# Replacements in an antibody Fv directed at bacteriohemerythrin

Target, bacteriohemerythrin: MALIAWRKAFEIGIEAVDHEHRELIELINQLHERLGEGATRETVAEFLGEIHAGISAHFALEERVMRELEYDEYADHKEDHETLLDDIRDIMDAFEEGSYADFEADLGAQLETWFSGHFRTKDARLHTFLHDRGM

Starting Fv, numbered sequentially along each chain: VH: EVKLVESGGGLVKLGGSLKLSCAASGFTFNLYYMSWVRQTPEKRLELVAAISMSGRRIYYPDTVKGLFTISRDNAKNTLYLQMSRLKSEDTALYYCTRLLGNGLSGFTLLYWGQGTSVTVSS VL: DIVLTQSTSSLSASLGDRVTITCRASQDVYNELSWYQQRPDGTVKLLIYYASNLASGVPSRFSGSGSGTDYSLTITNLEQEDIATYFCQQYKNRYRVTFGGGTKLEIK

Predicted complex (target, then binder):
């Protein structure tokens, strides 16, 4: 079972952005599956690194779109992006230090909660903004 | 069982300093955002500081920015609030809080301590 | 800052009643709104998050509703233990949270 199922509510309405949303969700689902299969710590660390890199690239694209469209909540949206990247780094650091030893099975669920929350709130507002302007 | 126990409150003169502590137990401390919320004598609630898991991100409202310092010691499971140049409007009951989840899924405060009282007098 | 207004500061009701407590935001908060119960002894409990999601362990007689700038907390079958002050809190802009002024509920 996929940890995160794709939902129409996750769509921004920009094909390149929506494609990256699907790829990020797939990476998180792959990590969750590997944790259930007893992946090595090296494999988990590699997935976390890929997730962080994918998130960073995706946020850069999304932020460029928001700037070009003069999105009225750009600053707040960007702050959420920067906070997530810092949180993912904190998770990666805690994992490398062994702090997640008792919670490896829950790591995917924590990432799911975070991504679903961001998609349902910040990205949904961007989608509404685009719709109101005929995009 | 999650427990948050504040200490260090008391009576302090205008312009004085005070350091609050919050001893945390019952959860893996370094995996959660923590915050301080105060309740004024008028019973109004205000966030006064928030800190990320590693301390990498810190937030203060403008009312206390430059005057209060939040910090955490993850090895000791302890949250701190250093208060400086205290004013009468800083008189309040100070709560230590832990978020429901990580900060990005909602800034919702699931666990609250009992509070420690700070009174600033002339 | 987003101002939250709870227009009723004090409310009296009878056991078994249905009561509704309101919270109005100065701008759209996109359902990023929580409700807290503060008992007379000062203990604080999360009731509702994201406008309508019931927190774990909270009785189903509590419910949240609303959207945009107008939100409500409804308590049905009012019980003695529901004597408390109820606060709304918004988190639209992450850390820049604000709280309503509170509504004190008393049982007559």
């Amino acid at each position: 079972m996929a940890l995160i199922a794709w939902r129409k509510a996750f769509e921004i309405g920009i094909e390149a952005v929506d494609h990256e949303h699907r790829e990020l969700i797939e990476l998180i689902n792959q990590l969750h599956e590997r944790l259930g299969e007893g992946a090595t710590r090296e494999t988990v660390a590699e997935f976390l690194g890929e997730i962080h890199a994918g998130i960073s690239a995706h946020f850069a694209l999304e932020e460029r779109v928001m700037r070009e469209l003069e999105y009225d909540e750009y600053a707040d949206h960007k702050e959420d992006h920067e906070t997530l990247l810092d949180d993912i780094r904190d998770i990666m650091d805690a994992f490398e230090e062994g702090s997640y030893a008792d919670f490896e099975a829950d790591l995917g669920a924590q990432l799911e909660t975070w991504f679903s929350g961001h998609f349902r709130t910040k990205d949904a507002r961007l989608h509404t903004f685009l719709h109101d302007r005929g995009m | 069982e999650v427990k948050l126990v504040e200490s260090g409150g008391g009576l302090v003169k205008l312009g004085g300093s005070l350091k609050l502590s919050c001893a945390a137990s019952g959860f893996t401390f370094n995996l959660y955002y923590m915050s301080w919320v105060r309740q004024t004598p008028e019973k109004r609630l205000e966030l006064v500081a928030a800190i990320s898991m590693s301390g990498r991100r810190i937030y203060y409202p403008d009312t206390v920015k430059g005057l209060f310092t939040i910090s955490r010691d993850n090895a000791k499971n302890t949250l701190y609030l250093q208060m400086s140049r205290l004013k009468s409007e800083d008189t309040a009951l100070y709560y230590c809080t832990r978020l429901l989840g990580n900060g990005l899924s909602g800034f919702t405060l699931l666990y609250w301590g009992q509070g420690t009282s700070v009174t600033v007098s002339s | 800052d987003i101002v939250l207004t709870q227009s009723t500061s004090s409310l009296s009701a009878s056991l078994g009643d249905r009561v509704t407590i309101t919270c109005r935001a100065s701008q759209d908060v996109y359902n990023e709104l929580s409700w807290y119960q503060q008992r007379p002894d000062g203990t604080v409990k999360l009731l509702i998050y994201y406008a309508s999601n019931l927190a774990s362990g909270v009785p189903s007689r509590f419910s949240g509703s609303g959207s945009g700038t107008d939100y409500s907390l409804t308590i049905t079958n009012l019980e003695q233990e529901d004597i408390a002050t109820y606060f709304c809190q918004q988190y639209k802009n992450r850390y820049r949270v604000t709280f309503g002024g509170g509504t004190k509920l008393e049982i007559k």

All structures and binding effects described here were predicted computationally rather than measured.

## Heavy Arg56 to Leu, Asn102 to Gln and Leu104 to Phe

In the starting design, the first incumbent, heavy Arg56 (CDR-H2) formed salt bridges with target Asp90 and Asp93. In CDR-H3, Asn102 grazed target Gln110, and Leu104 lay against target Leu84 and Trp114.

The mutant's predicted affinity decreased. Heavy Gln102 hydrogen-bonded to target Gln110, but heavy Phe104 made little contact and both salt bridges disappeared, probably outweighing that gain.

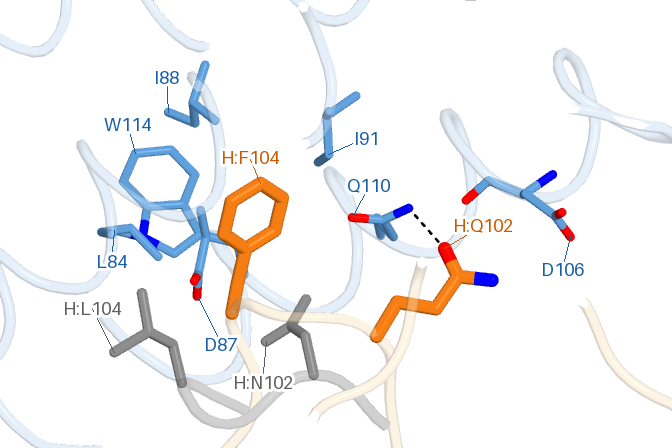
Heavy Leu104 to Phe and Asn102 to Gln near target Leu84, Gln110 and Trp114, with old side chains gray, new ones orange and target residues blue. Dashes in these pictures mark polar contacts in a single prediction; the text counts only contacts that most of the models share.

## Heavy Arg57 to Thr and Leu104 to Ala; light Glu32 to Trp

Heavy Arg57 paired with target Glu79 and Asp86, and light Glu32 (CDR-L1) with target Lys122 and Arg125. Heavy Leu104 supplied nonpolar contact.

Modelled binding trailed that of the incumbent. Heavy Thr57 and Ala104 scarcely reached the target, while light Trp32 rested on target Arg120 and Thr121. That packing apparently could not make up for the lost charge pairs.

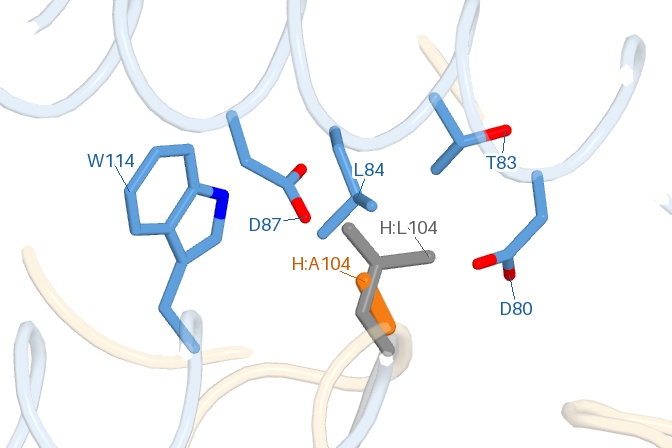
Heavy Leu104 to Ala near target Leu84 and Trp114.

## Heavy Ser54 to Lys and Ser105 to Ala

Heavy Ser54 hydrogen-bonded to target Asp90 through both backbone and side chain, and heavy Ser105 touched target Thr113.

Predicted binding showed essentially no change, and the incumbent stayed. Heavy Ala105 made little contact, while heavy Lys54 formed a salt bridge with target Glu97 that perhaps offset the lost hydrogen bonds.

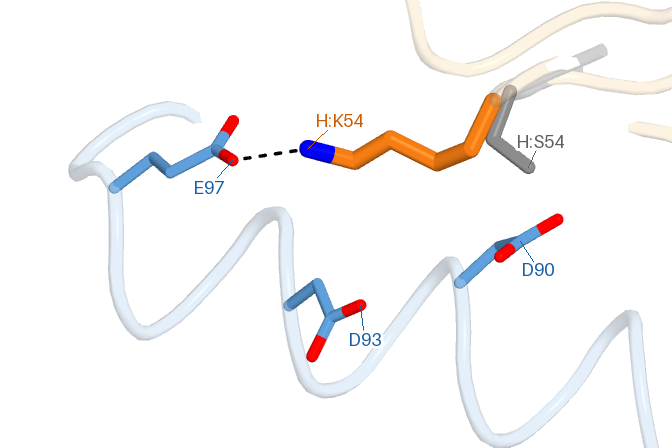
Heavy Ser54 to Lys near target Asp90 and Glu97.

## Heavy Asn30 to Arg and Ser54 to Asp; light Tyr30 to Leu

Heavy Asn30 (CDR-H1) and Ser54 hydrogen-bonded to target Ser99 and Asp90, respectively. Light Tyr30 leaned on target Arg125.

Benchmarked against the incumbent, the mutant ranked lower for predicted binding. Heavy Arg30 paired with target Glu97, and light Leu30 preserved the packing. Heavy Asp54, however, faced target Asp90, suggesting that repulsion had replaced hydrogen bonding.

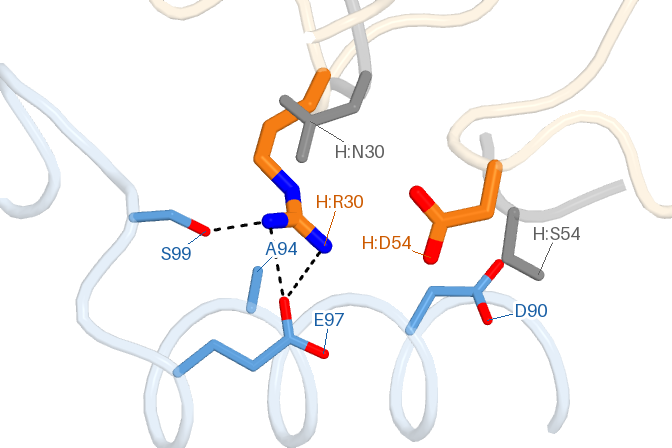
Heavy Asn30 to Arg and Ser54 to Asp near target Asp90, Glu97 and Ser99.

## Heavy Arg57 to Val; light Tyr95 to Phe

Besides its salt bridges, heavy Arg57 hydrogen-bonded to target Thr83, which light Tyr95 (CDR-L3) only brushed.

With these replacements applied, expected binding was reduced. Neither new residue kept a steady contact. As with threonine, heavy Val57 probably lacked the reach and charge to engage this acidic helix.

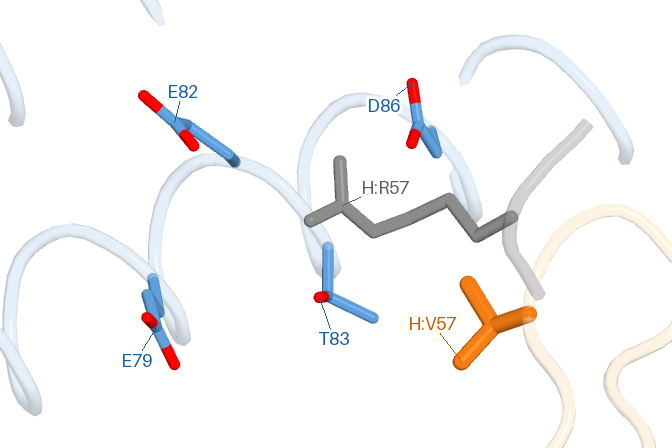
Heavy Arg57 to Val near target Glu79, Thr83 and Asp86.

## Heavy Ser54 to Asp and Ser105 to Met

These two serines contacted target Asp90 and Thr113, respectively.

With both replaced, computed affinity fell sharply. Heavy Met105 extended to target Gly117 and His118, but heavy Asp54 again confronted target Asp90, and neighbouring heavy Arg56 lost packing. Repulsion was a likely contributor, although the methionine's effect could not be separated.

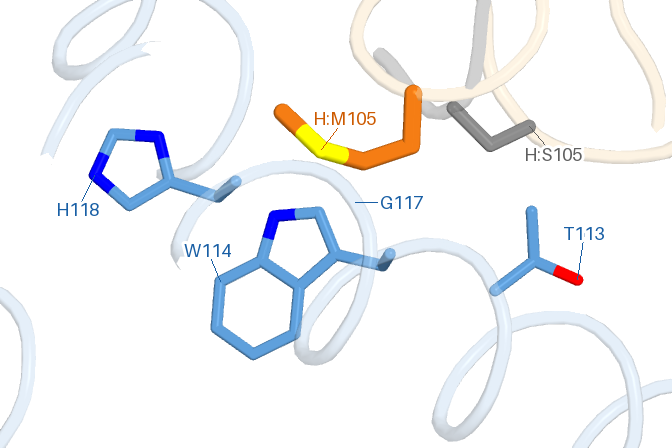
Heavy Ser105 to Met near target Thr113, Gly117 and His118.

## Heavy Thr28 to Ser and Ser52 to Gly

Heavy Thr28 skimmed target Ser99 and Phe103, and heavy Ser52 hardly met target Asp90.

The mutant's predicted affinity was roughly maintained, and the incumbent remained. Neither smaller residue engaged the target steadily, suggesting that the original contacts contributed little.

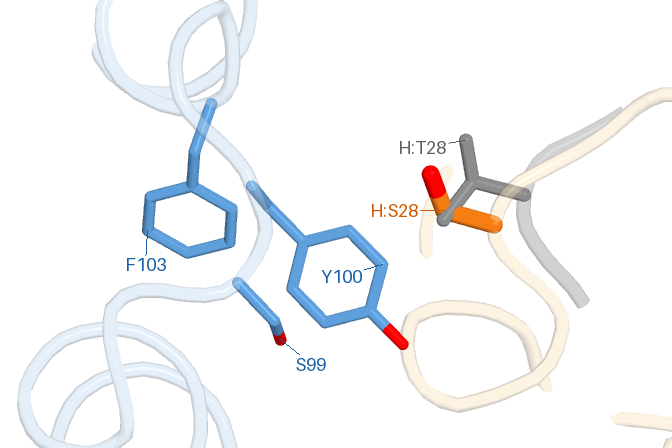
Heavy Thr28 to Ser near target Ser99 and Phe103.

## Heavy Leu99 to His; light Asn93 to Ser

Heavy Leu99 (CDR-H3) had no stable target contact, whereas light Asn93 (CDR-L3) sat against target Asp76.

Modelled binding surpassed that of the incumbent, and both replacements were carried forward. Light Ser93 hydrogen-bonded to target Asp76, a natural pairing of hydroxyl and carboxylate. Heavy His99 remained disengaged but may have adjusted its loop, since the heavy Gly103 backbone gained a hydrogen bond to target Asp87.

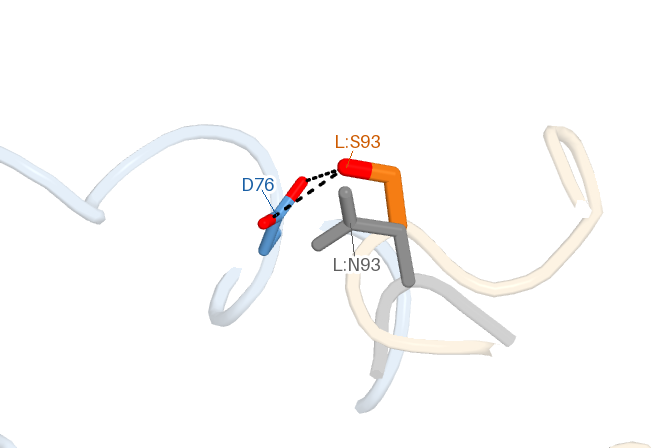
Light Asn93 to Ser near target Asp76.

## Heavy Gly103 to Asp; light Tyr50 to Leu

Heavy Gly103 held that bond to target Asp87. Light Tyr50 (CDR-L2) touched target Thr121 and hydrogen-bonded to the target Arg120 backbone.

The predicted change in binding was an increase, making this mutant the incumbent. Both hydrogen bonds vanished, so the local contacts did not explain the result. Indirect gains may have helped: heavy Leu104 reached target Gln110, and light Lys92 made a backbone hydrogen bond to target Arg125.

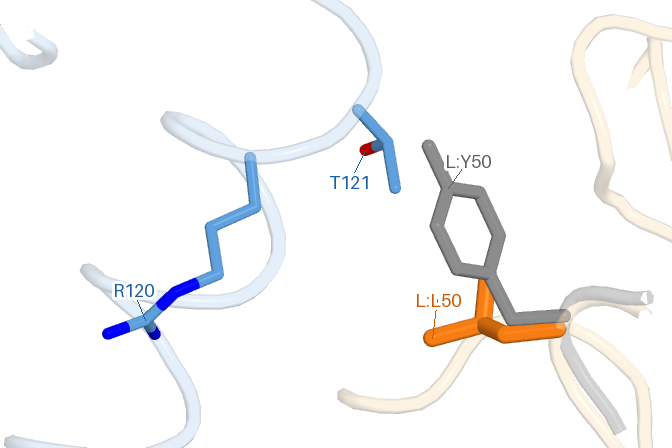
Light Tyr50 to Leu near target Arg120 and Thr121.

## Heavy Ser52 to Arg; light Glu32 to Tyr

Heavy Ser52 lay just within reach of target Asp90, and light Glu32 bridged target Lys122 and Arg125.

Against the incumbent, the mutant ranked far lower for computed binding. No reliable bound arrangement emerged, so contacts could not be assigned. Crowding at heavy position 52 and loss of the light-chain charge pairs were both plausible causes.

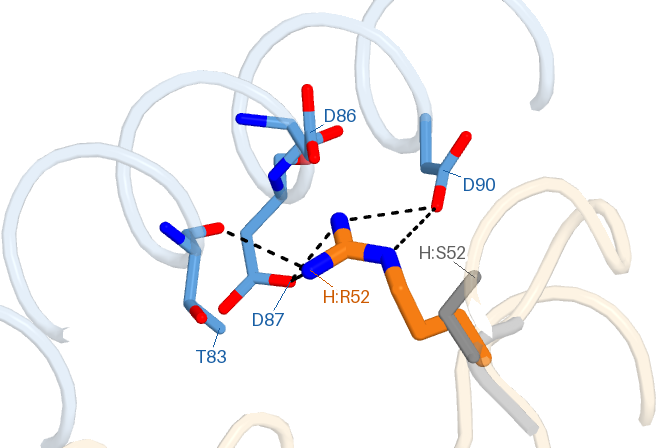
Heavy Ser52 to Arg with target Asp86, Asp87 and Asp90.

## Heavy Ser54 to Arg; light Tyr95 to Pro

Heavy Ser54 bonded to target Asp90. Light Tyr95 now touched target Glu79 and hydrogen-bonded to target Thr83.

With this pair applied, predicted binding was reduced. Heavy Arg54 paired with target Glu97, much as the tolerated lysine had. Light Pro95 lost the tyrosine's contacts and may have distorted CDR-L3, making it a plausible but unproven cause.

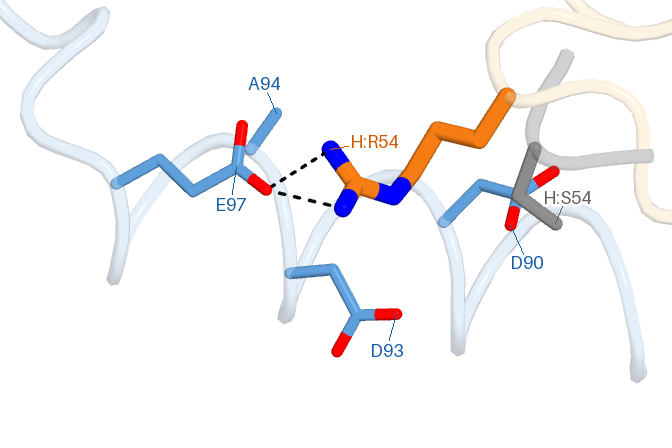
Heavy Ser54 to Arg near target Asp90, Asp93 and Glu97.

## Heavy Asn30 to His and Ser52 to Lys; light Lys92 to Glu

Heavy Asn30 bonded to target Ser99, heavy Ser52 grazed target Asp90, and light Lys92 formed salt bridges with target Glu73 and Asp76.

With these replacements, modelled affinity fell steeply, and the Fv could not be placed with confidence. Charge reversal beside two target acids probably hurt, as might another long side chain at heavy position 52.

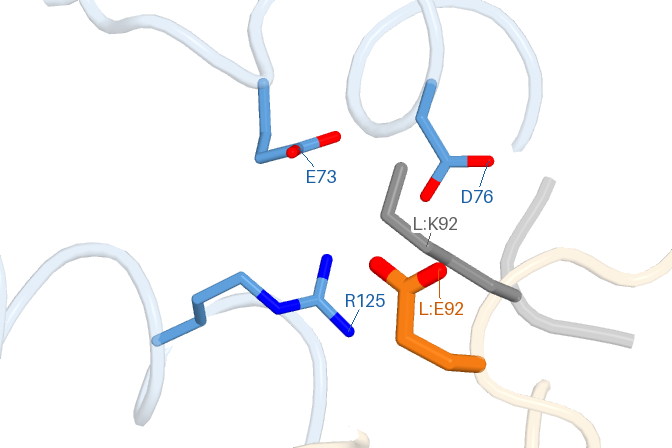
Light Lys92 to Glu with target Glu73, Asp76 and Arg125.

## Heavy Asn30 to Tyr, Asn102 to Thr and Leu104 to Thr

Heavy Asn30 bonded to target Ser99, heavy Asn102 touched target Gln110, and heavy Leu104 covered target Gln110, Thr113 and Trp114.

The mutant's computed affinity decreased. Heavy Tyr30 packed against target Ala94 and Phe103, heavy Thr102 kept its contact, and heavy Thr104 hydrogen-bonded to target Trp114. Losing the Ser99 bond and a salt bridge between light Arg96 and target Asp76 may have cost more.

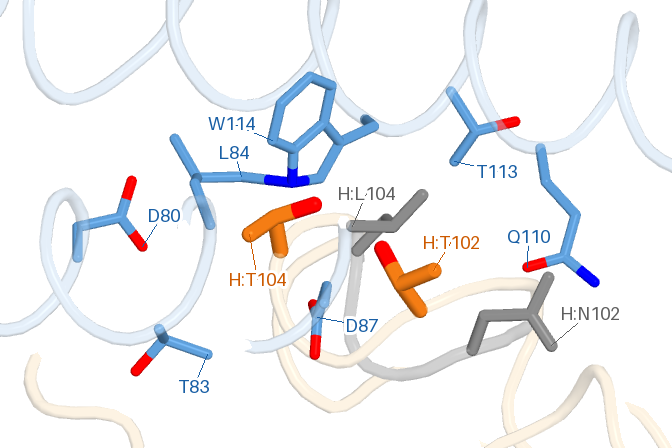
Heavy Leu104 to Thr and Asn102 to Thr near target Leu84, Gln110 and Trp114.

## Heavy Gly101 to Gln, Asp103 to Gly and Leu104 to Gly

Of these CDR-H3 residues, only Leu104 made steady contacts, with target Gln110, Thr113 and Trp114.

Predicted binding surpassed that of the incumbent, and all three replacements were kept. Heavy Gln101 hydrogen-bonded to target Thr113, and restored heavy Gly103 regained its bond to target Asp87. Heavy Asn102 added a bond to the target Gln110 backbone. Heavy Gly104 made only glancing contacts, but its flexibility may have let these polar neighbours settle against the helices.

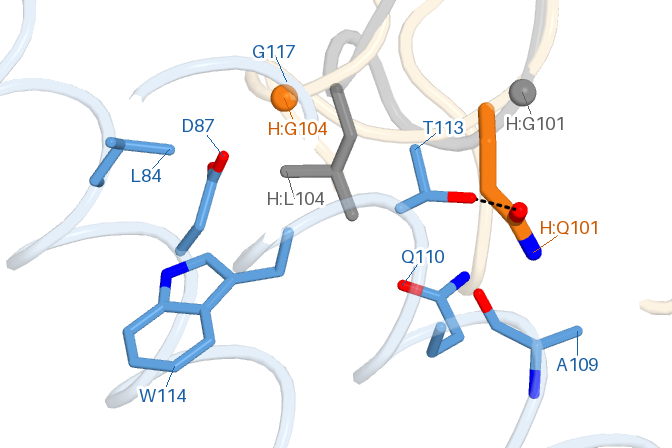
Heavy Leu104 to Gly and Gly101 to Gln near target Gln110, Thr113 and Trp114.

## Heavy Asn102 to Tyr and Gly104 to Glu

Heavy Asn102 hydrogen-bonded twice to target Gln110, while heavy Gly104 skimmed a patch including target Leu84 and Asp87.

The computed change in binding was a decrease. Heavy Tyr102 met target Ile91 and Gln110 without hydrogen bonding, heavy Glu104 found no stable partner, and heavy Gly103 lost its bond. Added bulk, and an acid near target Asp87, probably unsettled the loop.

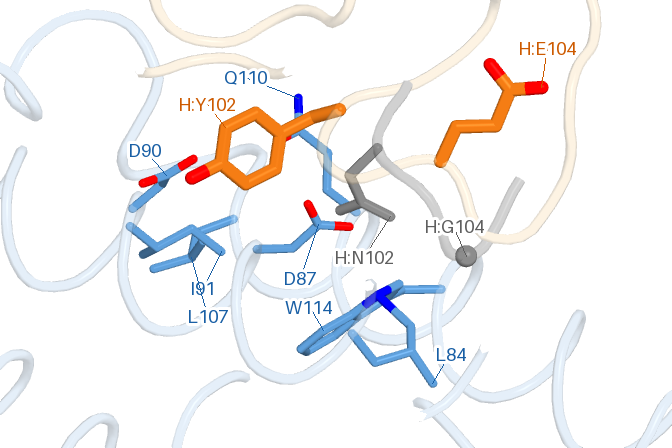
Heavy Asn102 to Tyr and Gly104 to Glu near target Asp87, Ile91 and Gln110.

## Heavy Met53 to Gln; light Ser93 to Gly

Heavy Met53 (CDR-H2) lay across target Asp87 and Asp90, and light Ser93 bonded to target Asp76.

Benchmarked against the incumbent, the mutant ranked far lower for predicted binding. Both new residues made only marginal contact, and several heavy-chain contacts with target Gln110 disappeared. The methionine's packing and the serine's hydroxyl may have helped seat the wider interface.

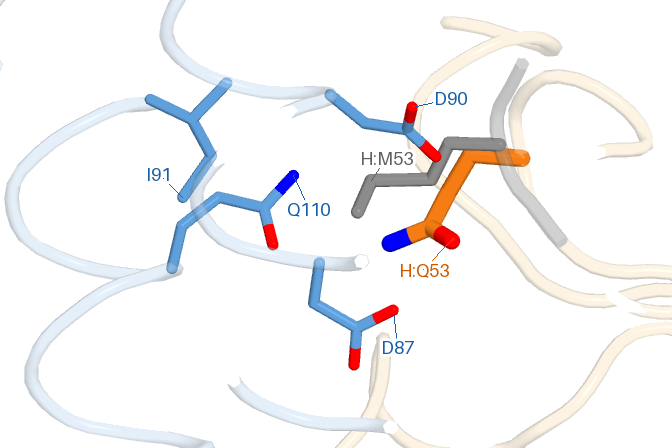
Heavy Met53 to Gln near target Asp87 and Asp90.

## Heavy Leu99 to His, Gly101 to Gln and Leu104 to Gly; light Tyr50 to Leu and Asn93 to Ser

The best design overall carried these five replacements. Its predicted binding ranked far above that of the starting Fv, and its interface was modelled confidently.

Final Fv: VH: EVKLVESGGGLVKLGGSLKLSCAASGFTFNLYYMSWVRQTPEKRLELVAAISMSGRRIYYPDTVKGLFTISRDNAKNTLYLQMSRLKSEDTALYYCTRHLQNGGSGFTLLYWGQGTSVTVSS VL: DIVLTQSTSSLSASLGDRVTITCRASQDVYNELSWYQQRPDGTVKLLIYLASNLASGVPSRFSGSGSGTDYSLTITNLEQEDIATYFCQQYKSRYRVTFGGGTKLEIK

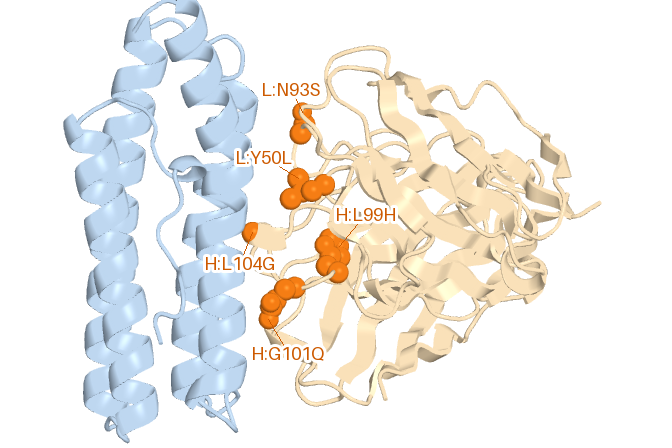
The final complex, with the target pale blue, the binder pale orange and side chains differing from the start as orange spheres.

## What the predictions favored

The predictions favored charge complementarity along a largely acidic helical face. Heavy Arg56 and Arg57 engaged target Asp86, Asp90 and Asp93, while light Lys92, Arg94 and Arg96 engaged target Glu73, Asp76, Glu79 and Asp80. Light Glu32 supplied the opposite charge for target Lys122 and Arg125.

Around these pairs, the models preferred hydroxyls facing target aspartates (heavy Tyr33, heavy Ser54 and light Ser93) and packing from heavy Met53. They also favored hydrogen-bonding amides at heavy positions 30, 101 and 102, with glycines at heavy 103 and 104.

Because replacements always came in groups, individual effects remained inferences. On that basis, the predictions argued against removing the established salt bridges, putting acids at heavy 54 or light 92, placing long basic residues at heavy 52, or adding bulk to the remodelled CDR-H3.